The starting design is an antibody Fv that sits against a mostly helical face of a SiaC family regulatory phosphoprotein from Marinoscillum sp.

Target sequence: MTTFTTSAPVTPTSAPAEKLILRYVADADMIAAKGRSTGLEVLPAYSQLIEKASKHFEHSNKLNCYFHFSVINASTTKLLFNLFSMLTKETRKGNQVTIYWVVEQDDEDLIDVGLDFKNALNLDFRITIK

Starting design: VH: QVQLQESGPGLVAPSQSLSITCTVSGFSLTNYAVNWVRQPPGKGLEWLGMIRRRGRTNYNSALKSRLSISKDNSKSQVFLKMNSLHTDDTARYYCARLDLYPLDYWGQGTTLTVSS VL: DIVLTQSPASLSASVGETVTITCRASGNEDIEVAWYQQKQGKSPQLLVYYTDYLEDGVPSRFSGSGSGTQYSLKINSLQPDDFGSYYCQHADSSPTTFGGGTKLEIK

Predicted structure:
């Protein structure tokens, strides 16, 4: 039997190509960020994330942060610098913070950004190339 | 005690090639990108290109066909080469360290004059 | 590519005055800007990064601001040491550019 069926729907490239997903899960001691982080509309979500991260240590001594971006811009790196600097201060208080920076093997720009953060900050910063 | 220092030929004839060396100290080229910027006399700053810690390069699109940036990590040196010089390539040439986003340390610059 | 247009091109002001230098970005409304000071005969020096963060050692009378297409460097209580040229810059994943510069002369 030979049938030509269109495969499962291809996820359309949005404008932007993929949405940014930011998650904070207090019970799992977790922050996750994935996708395209550009445009002015993402800035308020980062502000909320930073505030939640700063308050997280009122109730926990551990936070794991996962980042898997497809595209970021200078405004995003500014926000991440802010977040990571605050988290560095938390490690000085004895809290455990681990950063997981996940990048695609052909994304030299995001690999370099991850290495720059790892070099500039005194955090447990783990870079995974997929 | 981060320092960058440029050295170059000073005077070059048109159609020849430029080679400028940036020698760095106080940091490792495996940890920081280095940028090249020039400034014609009495004019503003023009970004030329950069070499990243892992050796990838980016160039000013208007000059890309004439530029080459390379480095030797073990000698702490970054090299700028520019072919097919014109008199309007006369400028002061700077190297500068990139720290995430800004250029936080600059060399003193070296002057290139392109003249017959 | 993003074009940065600085204004004014030159400016004269007295010691103690407050001045503002502007940098306008073409077309891209989501950038960050750095500001550099260049005294005559010297290399540029970083003053401000990420639009409004002061570099260590820069006097607090300098401040940066802006968003979208409009960015500013403000200098309160001008001092004799502040004369020189000022440049804005944006750097993102695309090639970096500088504004055309502003020459500040103190009377």
């Amino acid at each position: 039997m030979t049938t030509f069926t269109t495969s499962a729907p291809v996820t359309p490239t949005s404008a932007p190509a993929e949405k940014l997903i930011l998650r904070y899960v207090a019970d799992a001691d977790m922050i996750a960020a994935k996708g395209r982080s550009t445009g002015l509309e993402v800035l308020p979500a980062y502000s909320q994330l930073i505030e939640k991260a700063s308050k997280h240590f009122e109730h926990s001594n551990k936070l794991n942060c996962y980042f898997h971006f497809s595209v970021i811009n200078a405004s995003t790196t500014k926000l991440l610098f802010n977040l990571f600097s605050m988290l560095t201060k938390e490690t000085r208080k004895g809290n455990q913070v681990t950063i997981y920076w996940v990048v695609e093997q052909d994304d030299e720009d995001l690999i370099d950004v991850g290495l720059d953060f790892k070099n500039a900050l005194n955090l447990d910063f783990r870079i995974t190339i997929k | 005690q981060v320092q960058l220092q440029e050295s170059g030929p000073g005077l070059v004839a048109p159609s020849q090639s430029l080679s400028i060396t940036c020698t760095v100290s106080g940091f490792s080229l495996t940890n920081y990108a280095v940028n090249w910027v020039r400034q014609p006399p009495g004019k503003g700053l023009e970004w030329l290109g950069m070499i990243r810690r892992r050796g990838r390069t980016n160039y000013n699109s208007a000059l890309k066909s004439r530029l080459s940036i390379s480095k030797d990590n073990s000698k702490s040196q970054v090299f700028l080469k520019m072919n097919s010089l014109h008199t309007d390539d006369t400028a002061r040439y700077y190297c500068a360290r990139l720290d995430l986003y800004p250029l936080d340390y600059w060399g003193q610059g070296t002057t290139l004059t392109v003249s017959s | 590519d993003i074009v940065l247009t600085q204004s004014p091109a030159s400016l004269s002001a007295s010691v103690g005055e407050t001045v503002t230098i502007t940098c306008r970005a073409s077309g891209n409304e989501d950038i960050e800007v750095a500001w550099y000071q260049q005294k005559q005969g010297k290399s540029p020096q970083l003053l401000v990064y990420y639009t409004d963060y002061l570099e260590d050692g820069v006097p607090s009378r300098f401040s940066g601001s802006g968003s979208g297409t409009q960015y500013s460097l403000k200098i309160n209580s001008l001092q004799p040491d502040d004369f020189g040229s000022y440049y804005c810059q944006h750097a993102d994943s695309s090639p970096t550019t500088f504004g055309g510069g502003t020459k500040l002369e103190i009377k």

All structures and outcomes here are computed, so every change in binding is a prediction and not a measurement. Numbering is sequential along each chain. Binder residues are labelled VH or VL, and all others belong to the target.

In CDR-H2, VH R52, R53, R54 and R56 form salt bridges with an acidic patch of target E108, D109, D112 and D116. VH L100 in CDR-H3 rests against target F81, D116 and F117. VL E32 and D52 pair with target K78, while VL Y50 and Y53 lie over K78 and F81.

The first variant combines VL D30K and VL S93F, and predicted binding is improved. The lysine in CDR-L1 still touches target L40 but gives up the aspartate's hydrogen bonds to N73 and S75. In CDR-L3, the serine only grazed target D109, whereas phenylalanine lies against I72, D109 and V113. This added nonpolar contact may outweigh the lost bonds, though neither edit is tested alone. Both enter the running best.

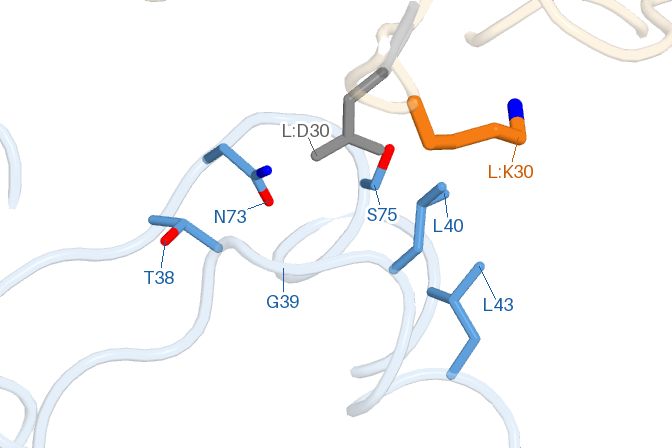
VL D30K near target L40, N73 and S75, with the old side chain gray, the new one orange and target residues blue. In every panel, a dashed line is a polar contact in that particular model; the text counts only contacts that most of the models share.

With VH D99L and VL P95T, predicted affinity increases greatly. VH D99 in CDR-H3 had no lasting contact, but leucine settles against target D116 and A120. The pose shifts, and VH N31 and Y32 gain contacts with N119. Removing a negative charge near D116 while adding nonpolar surface is a plausible cause, since VL position 95 stays off the target. Both edits are carried forward.

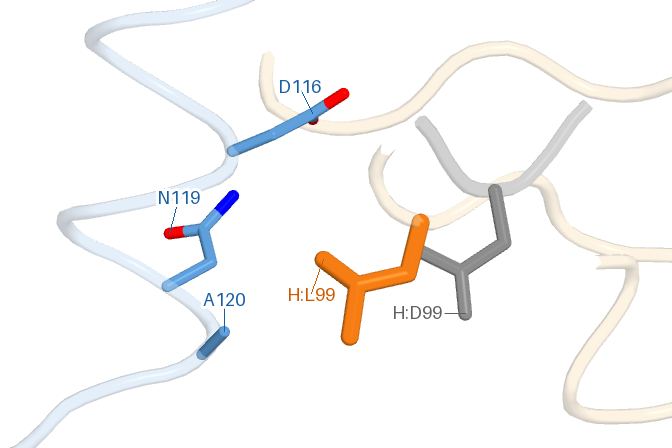
VH D99L beside target D116, N119 and A120.

VH N31R with VL E32K makes a far poorer predicted binder. No reliable pose emerges, so the new contacts are unknown. VH N31 had hydrogen-bonded to target N119, and VL E32 had a hydrogen bond to S75 and a salt bridge to K78. A lysine facing K78 would probably replace attraction with repulsion.

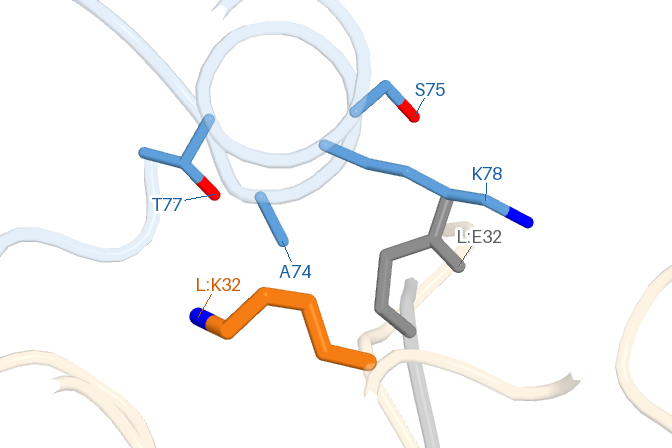
VL E32K with target A74, S75, T77 and K78.

The modelled interface deteriorates sharply with VH L100I and VL E32F. Isoleucine keeps the leucine's contacts with target D116 and F117 and also touches F81. Phenylalanine meets only A74, having no polar group for S75 or K78. The contacts point toward the lost glutamate, but a cost from isoleucine's different branching cannot be excluded.

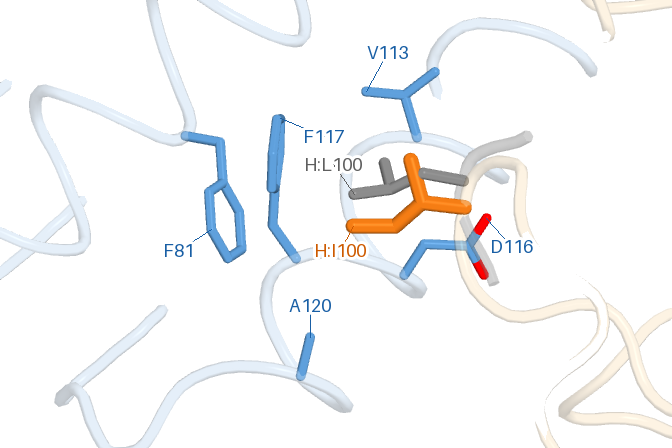
VH L100I among target F81, V113, D116 and F117.

Pairing VH R53K with VL F93H reduces predicted binding. Lysine preserves the salt bridges to target D112 and D116, though it lies less closely against D112. Histidine hydrogen-bonds to the I72 backbone and touches D109, but loses the ring's contact with N73, T77 and V113. The new bond may be a poor trade for that packing.

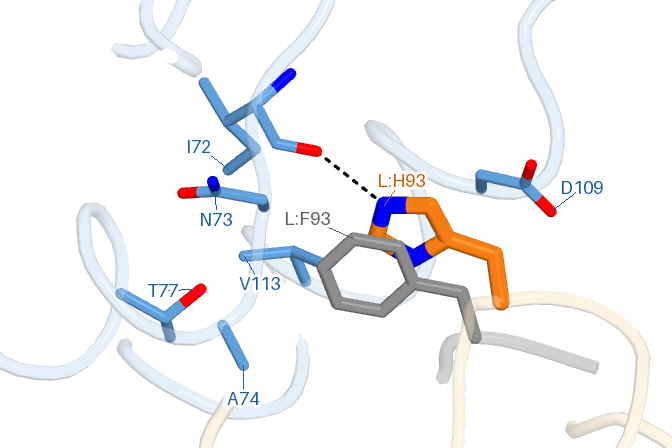
VL F93H near target I72, T77, D109 and V113.

Predicted affinity decreases with VH Y32Q and VH R54W. Glutamine only brushes target N119, where the tyrosine had packed, and VH N31 loses a hydrogen bond there. Tryptophan reaches L115, replacing an arginine that only skimmed Q105, E108 and I111. A looser hold on N119 and less positive charge near the acidic patch could both contribute.

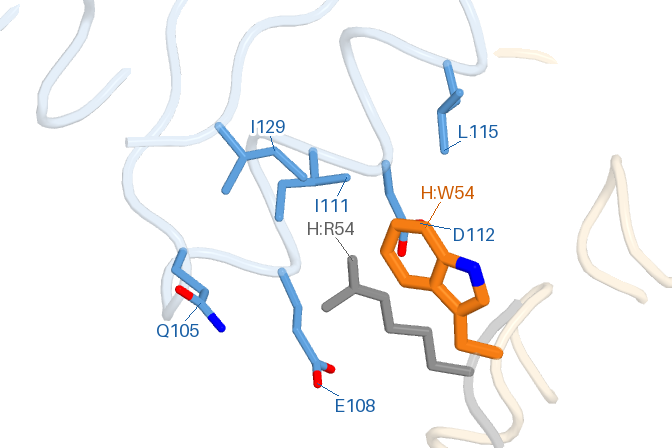
VH R54W near target Q105, E108, I111 and L115.

VL Y50T together with VL F93G strongly reduces predicted binding. Threonine in CDR-L2 keeps the contacts with target K78, but loses the tyrosine's hydrogen bond to T77 and its packing on T77 and F81. Glycine makes no stable contact. Removing both rings probably leaves too much of this surface uncovered.

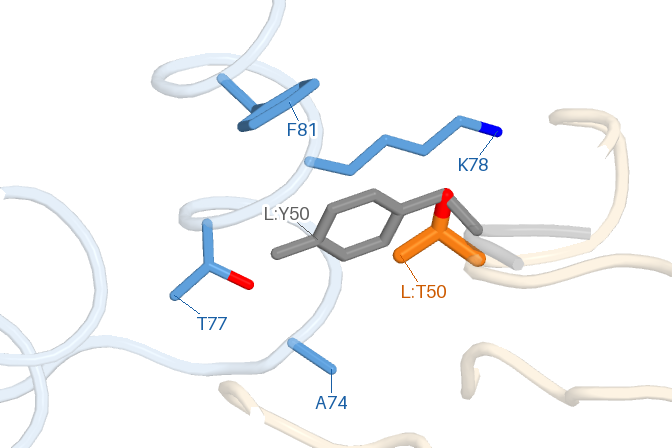
VL Y50T beside target T77, K78 and F81.

The variant with VH R52W and VL Y50G is a much poorer predicted binder. Its pose is too uncertain to read. Tryptophan cannot supply the arginine's salt bridges to target D109 and D112, and glycine has no side chain to cover T77, K78 and F81, so both sides of the interface are probably weakened.

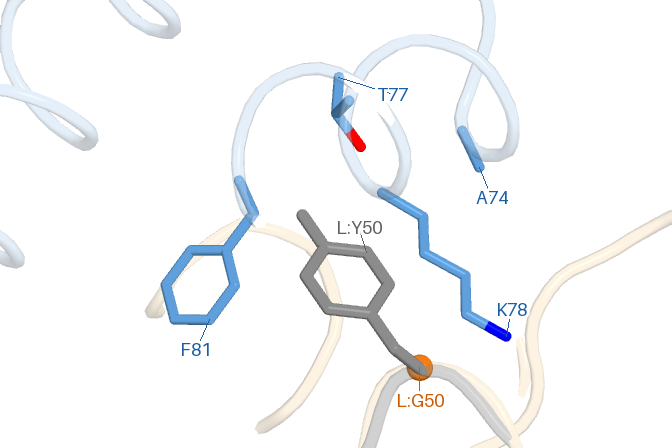
VL Y50G, laid onto the earlier design's pose, with target T77, K78 and F81.

With VH L100N and VL E32L, the modelled interface deteriorates. Asparagine stays on target D116 but loses F117. Leucine still lies against A74 and K78, without the hydrogen bond to S75 or the salt bridge. Each site seems mismatched, with a polar group near an aromatic ring and a nonpolar one beside a charge.

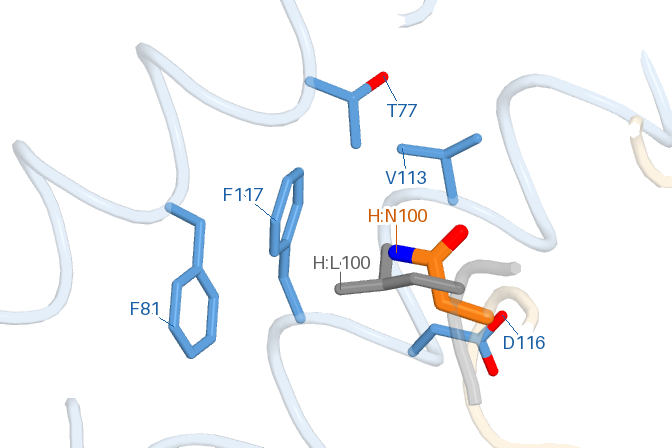
VH L100N near target F81, D116 and F117.

Predicted affinity decreases steeply with VH R53V and VL Y50R. Valine still touches target L115 but cannot form salt bridges with D112 and D116. Arginine retains only F81 from the tyrosine's contacts, and its charge is probably unwelcome near K78. VH L99 and L100 also loosen their hold on D116.

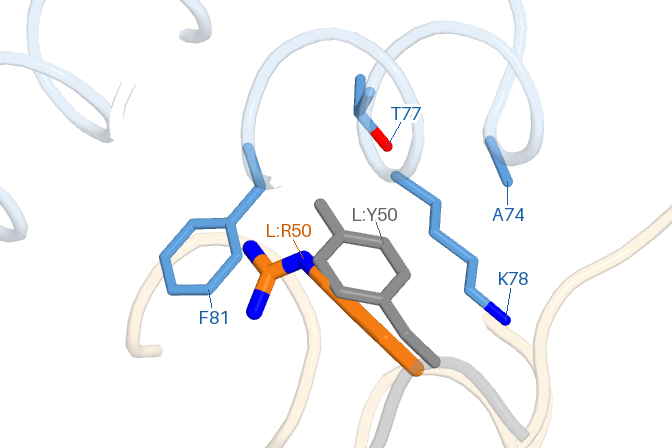
VL Y50R with target T77, K78 and F81.

Combining VH N31R and VH L100P greatly reduces predicted binding. Arginine still hydrogen-bonds to target N119, but the backbone bond made by VH N31 is gone. Proline, which has no backbone NH, loses the hydrogen bond to D116 as well as contact with F117. VH L99 also leaves D116 and A120, suggesting that CDR-H3 is disturbed.

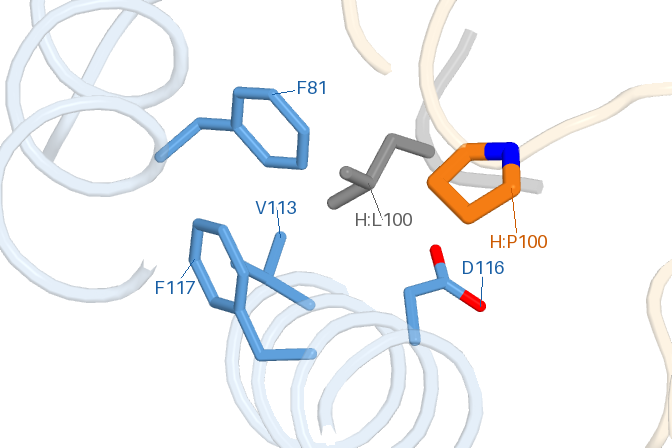
VH L100P near target F81, V113, D116 and F117.

VH L100P with VL D52N is a far poorer predicted binder. Proline again loses target F117 and the backbone bond to D116, while asparagine turns the K78 salt bridge into a hydrogen bond. That change looks milder, so the proline is the likelier cause.

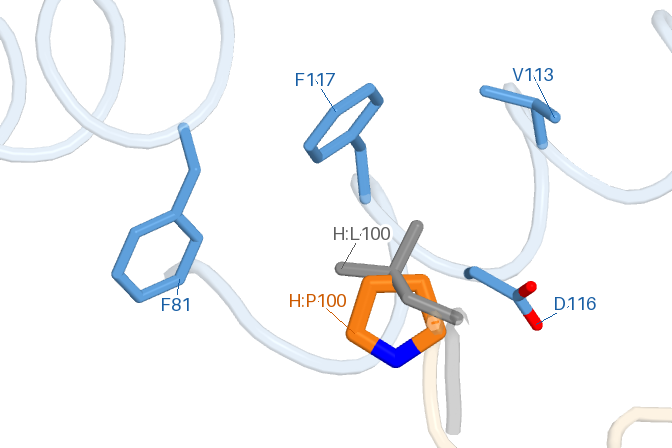
VH L100P, from the variant with VL D52N, beside target D116 and F117.

With VH P102R and VL T96V, the modelled interface improves. Neither CDR3 position holds a contact with the target before or after, so direct contacts do not explain the gain. Elsewhere, VH R52 adds a salt bridge to target E108, VH R54 meets E108 and VH Y101 meets A74, while VL F93 leaves I72 and N73. The effect may come through loop shape. This variant becomes the running best.

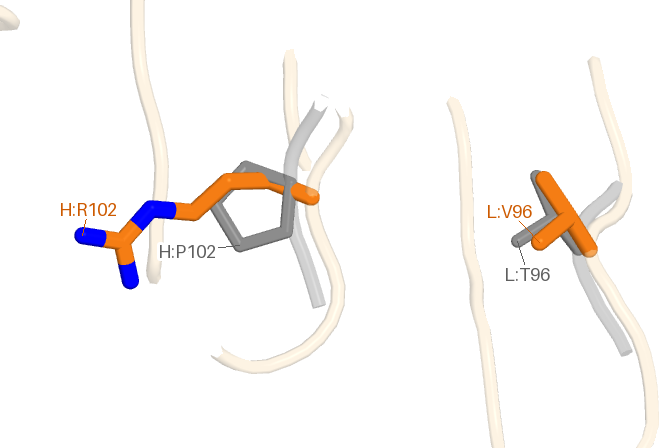
VH P102R and VL T96V, with no target residue close enough to be drawn.

Predicted binding is sharply reduced by VH L100T with VL Y50N. Threonine adds a hydrogen bond to target D116 but gives up the leucine's packing on F81, D116 and F117. Asparagine stays on K78 and loses T77 and F81, and the contacts with N119 also fall away. Small polar side chains seem unable to cover this nonpolar area.

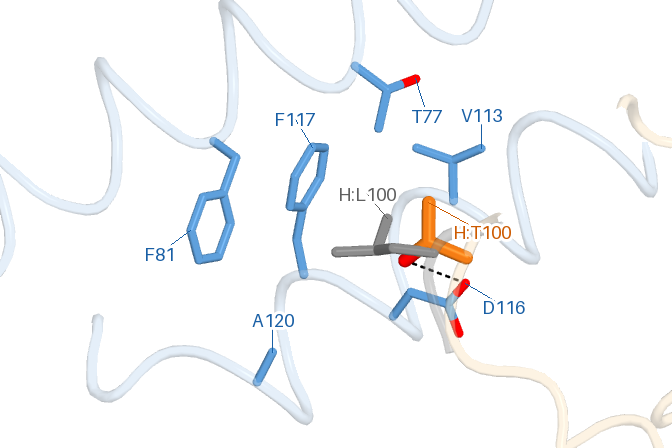
VH L100T among target F81, D116, F117 and A120.

VL D52S and VL Y53Q leave predicted binding essentially unchanged. Serine only grazes target K78, ending the salt bridge. Glutamine just reaches N82, whereas tyrosine hydrogen-bonded to it and lay over K78 and F81. These CDR-L2 contacts therefore appear dispensable, and the running best stays as it is.

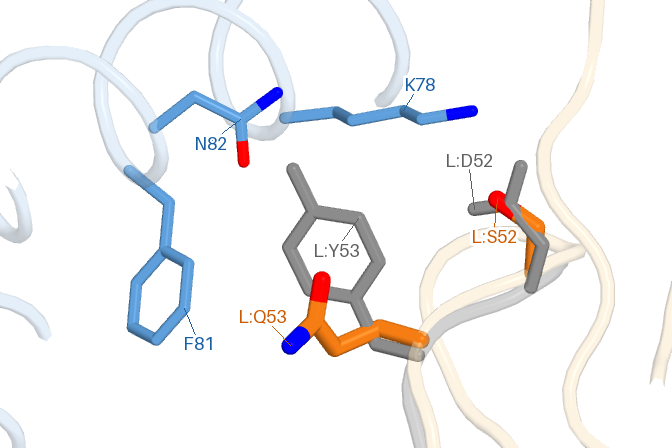
VL Y53Q and VL D52S near target K78, F81 and N82.

With VH L100V and VL Y53W, predicted affinity decreases greatly. The shorter valine holds target D116 but misses F81 and F117. Tryptophan still covers K78 and F81, without the hydrogen bond to N82. Since that bond appeared dispensable, valine is the likelier cause, although tryptophan's bulk may also matter.

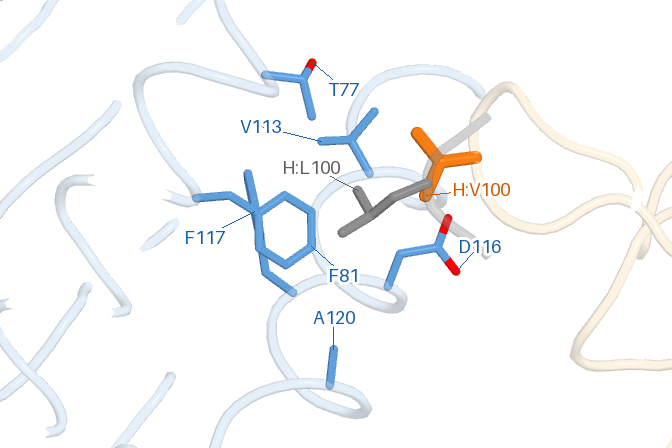
VH L100V near target F81, D116 and F117.

The best design overall carries VH D99L and P102R with VL D30K, S93F, P95T and T96V. It is a far better predicted binder than the start, and its interface is modelled with confidence.

Final design: VH: QVQLQESGPGLVAPSQSLSITCTVSGFSLTNYAVNWVRQPPGKGLEWLGMIRRRGRTNYNSALKSRLSISKDNSKSQVFLKMNSLHTDDTARYYCARLLLYRLDYWGQGTTLTVSS VL: DIVLTQSPASLSASVGETVTITCRASGNEKIEVAWYQQKQGKSPQLLVYYTDYLEDGVPSRFSGSGSGTQYSLKINSLQPDDFGSYYCQHADFSTVTFGGGTKLEIK

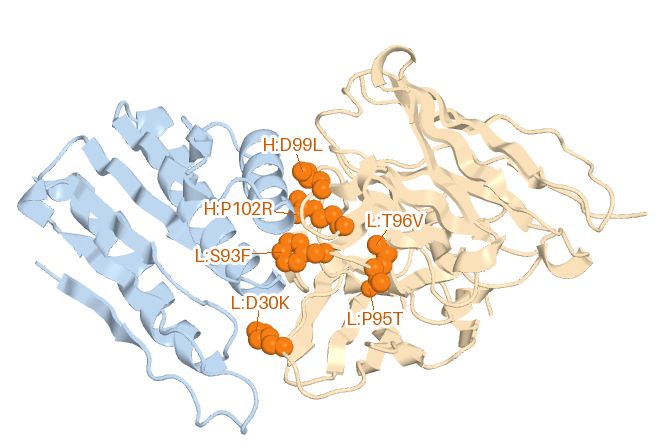
The final complex, with the target pale blue, the binder pale orange and side chains that differ from the start as orange spheres.

Because the edits come in pairs, what this target wants at any one position is an inference. The predictions favor a nonpolar and aromatic core: leucine at VH 99 against target D116 and A120, leucine at VH 100 against F81 and F117, tyrosine at VL 50 over T77, K78 and F81, and phenylalanine at VL 93 by D109 and V113. Around it they favor complementary charges, with CDR-H2 arginines facing the acidic patch and VL E32 facing K78, and they favor keeping VH N31 and Y32 on N119. VL 52 and 53 appear more tolerant, and the gain from VH R102 with VL V96 appears indirect.

The predictions disfavor an acid at VH 99, a positive or nonpolar side chain at VL 32, the loss of the rings at VL 50 and 93, and the removal of positive charge from CDR-H2. At VH 100, every variant with a shorter, polar or differently branched side chain, or with proline, is a poorer predicted binder.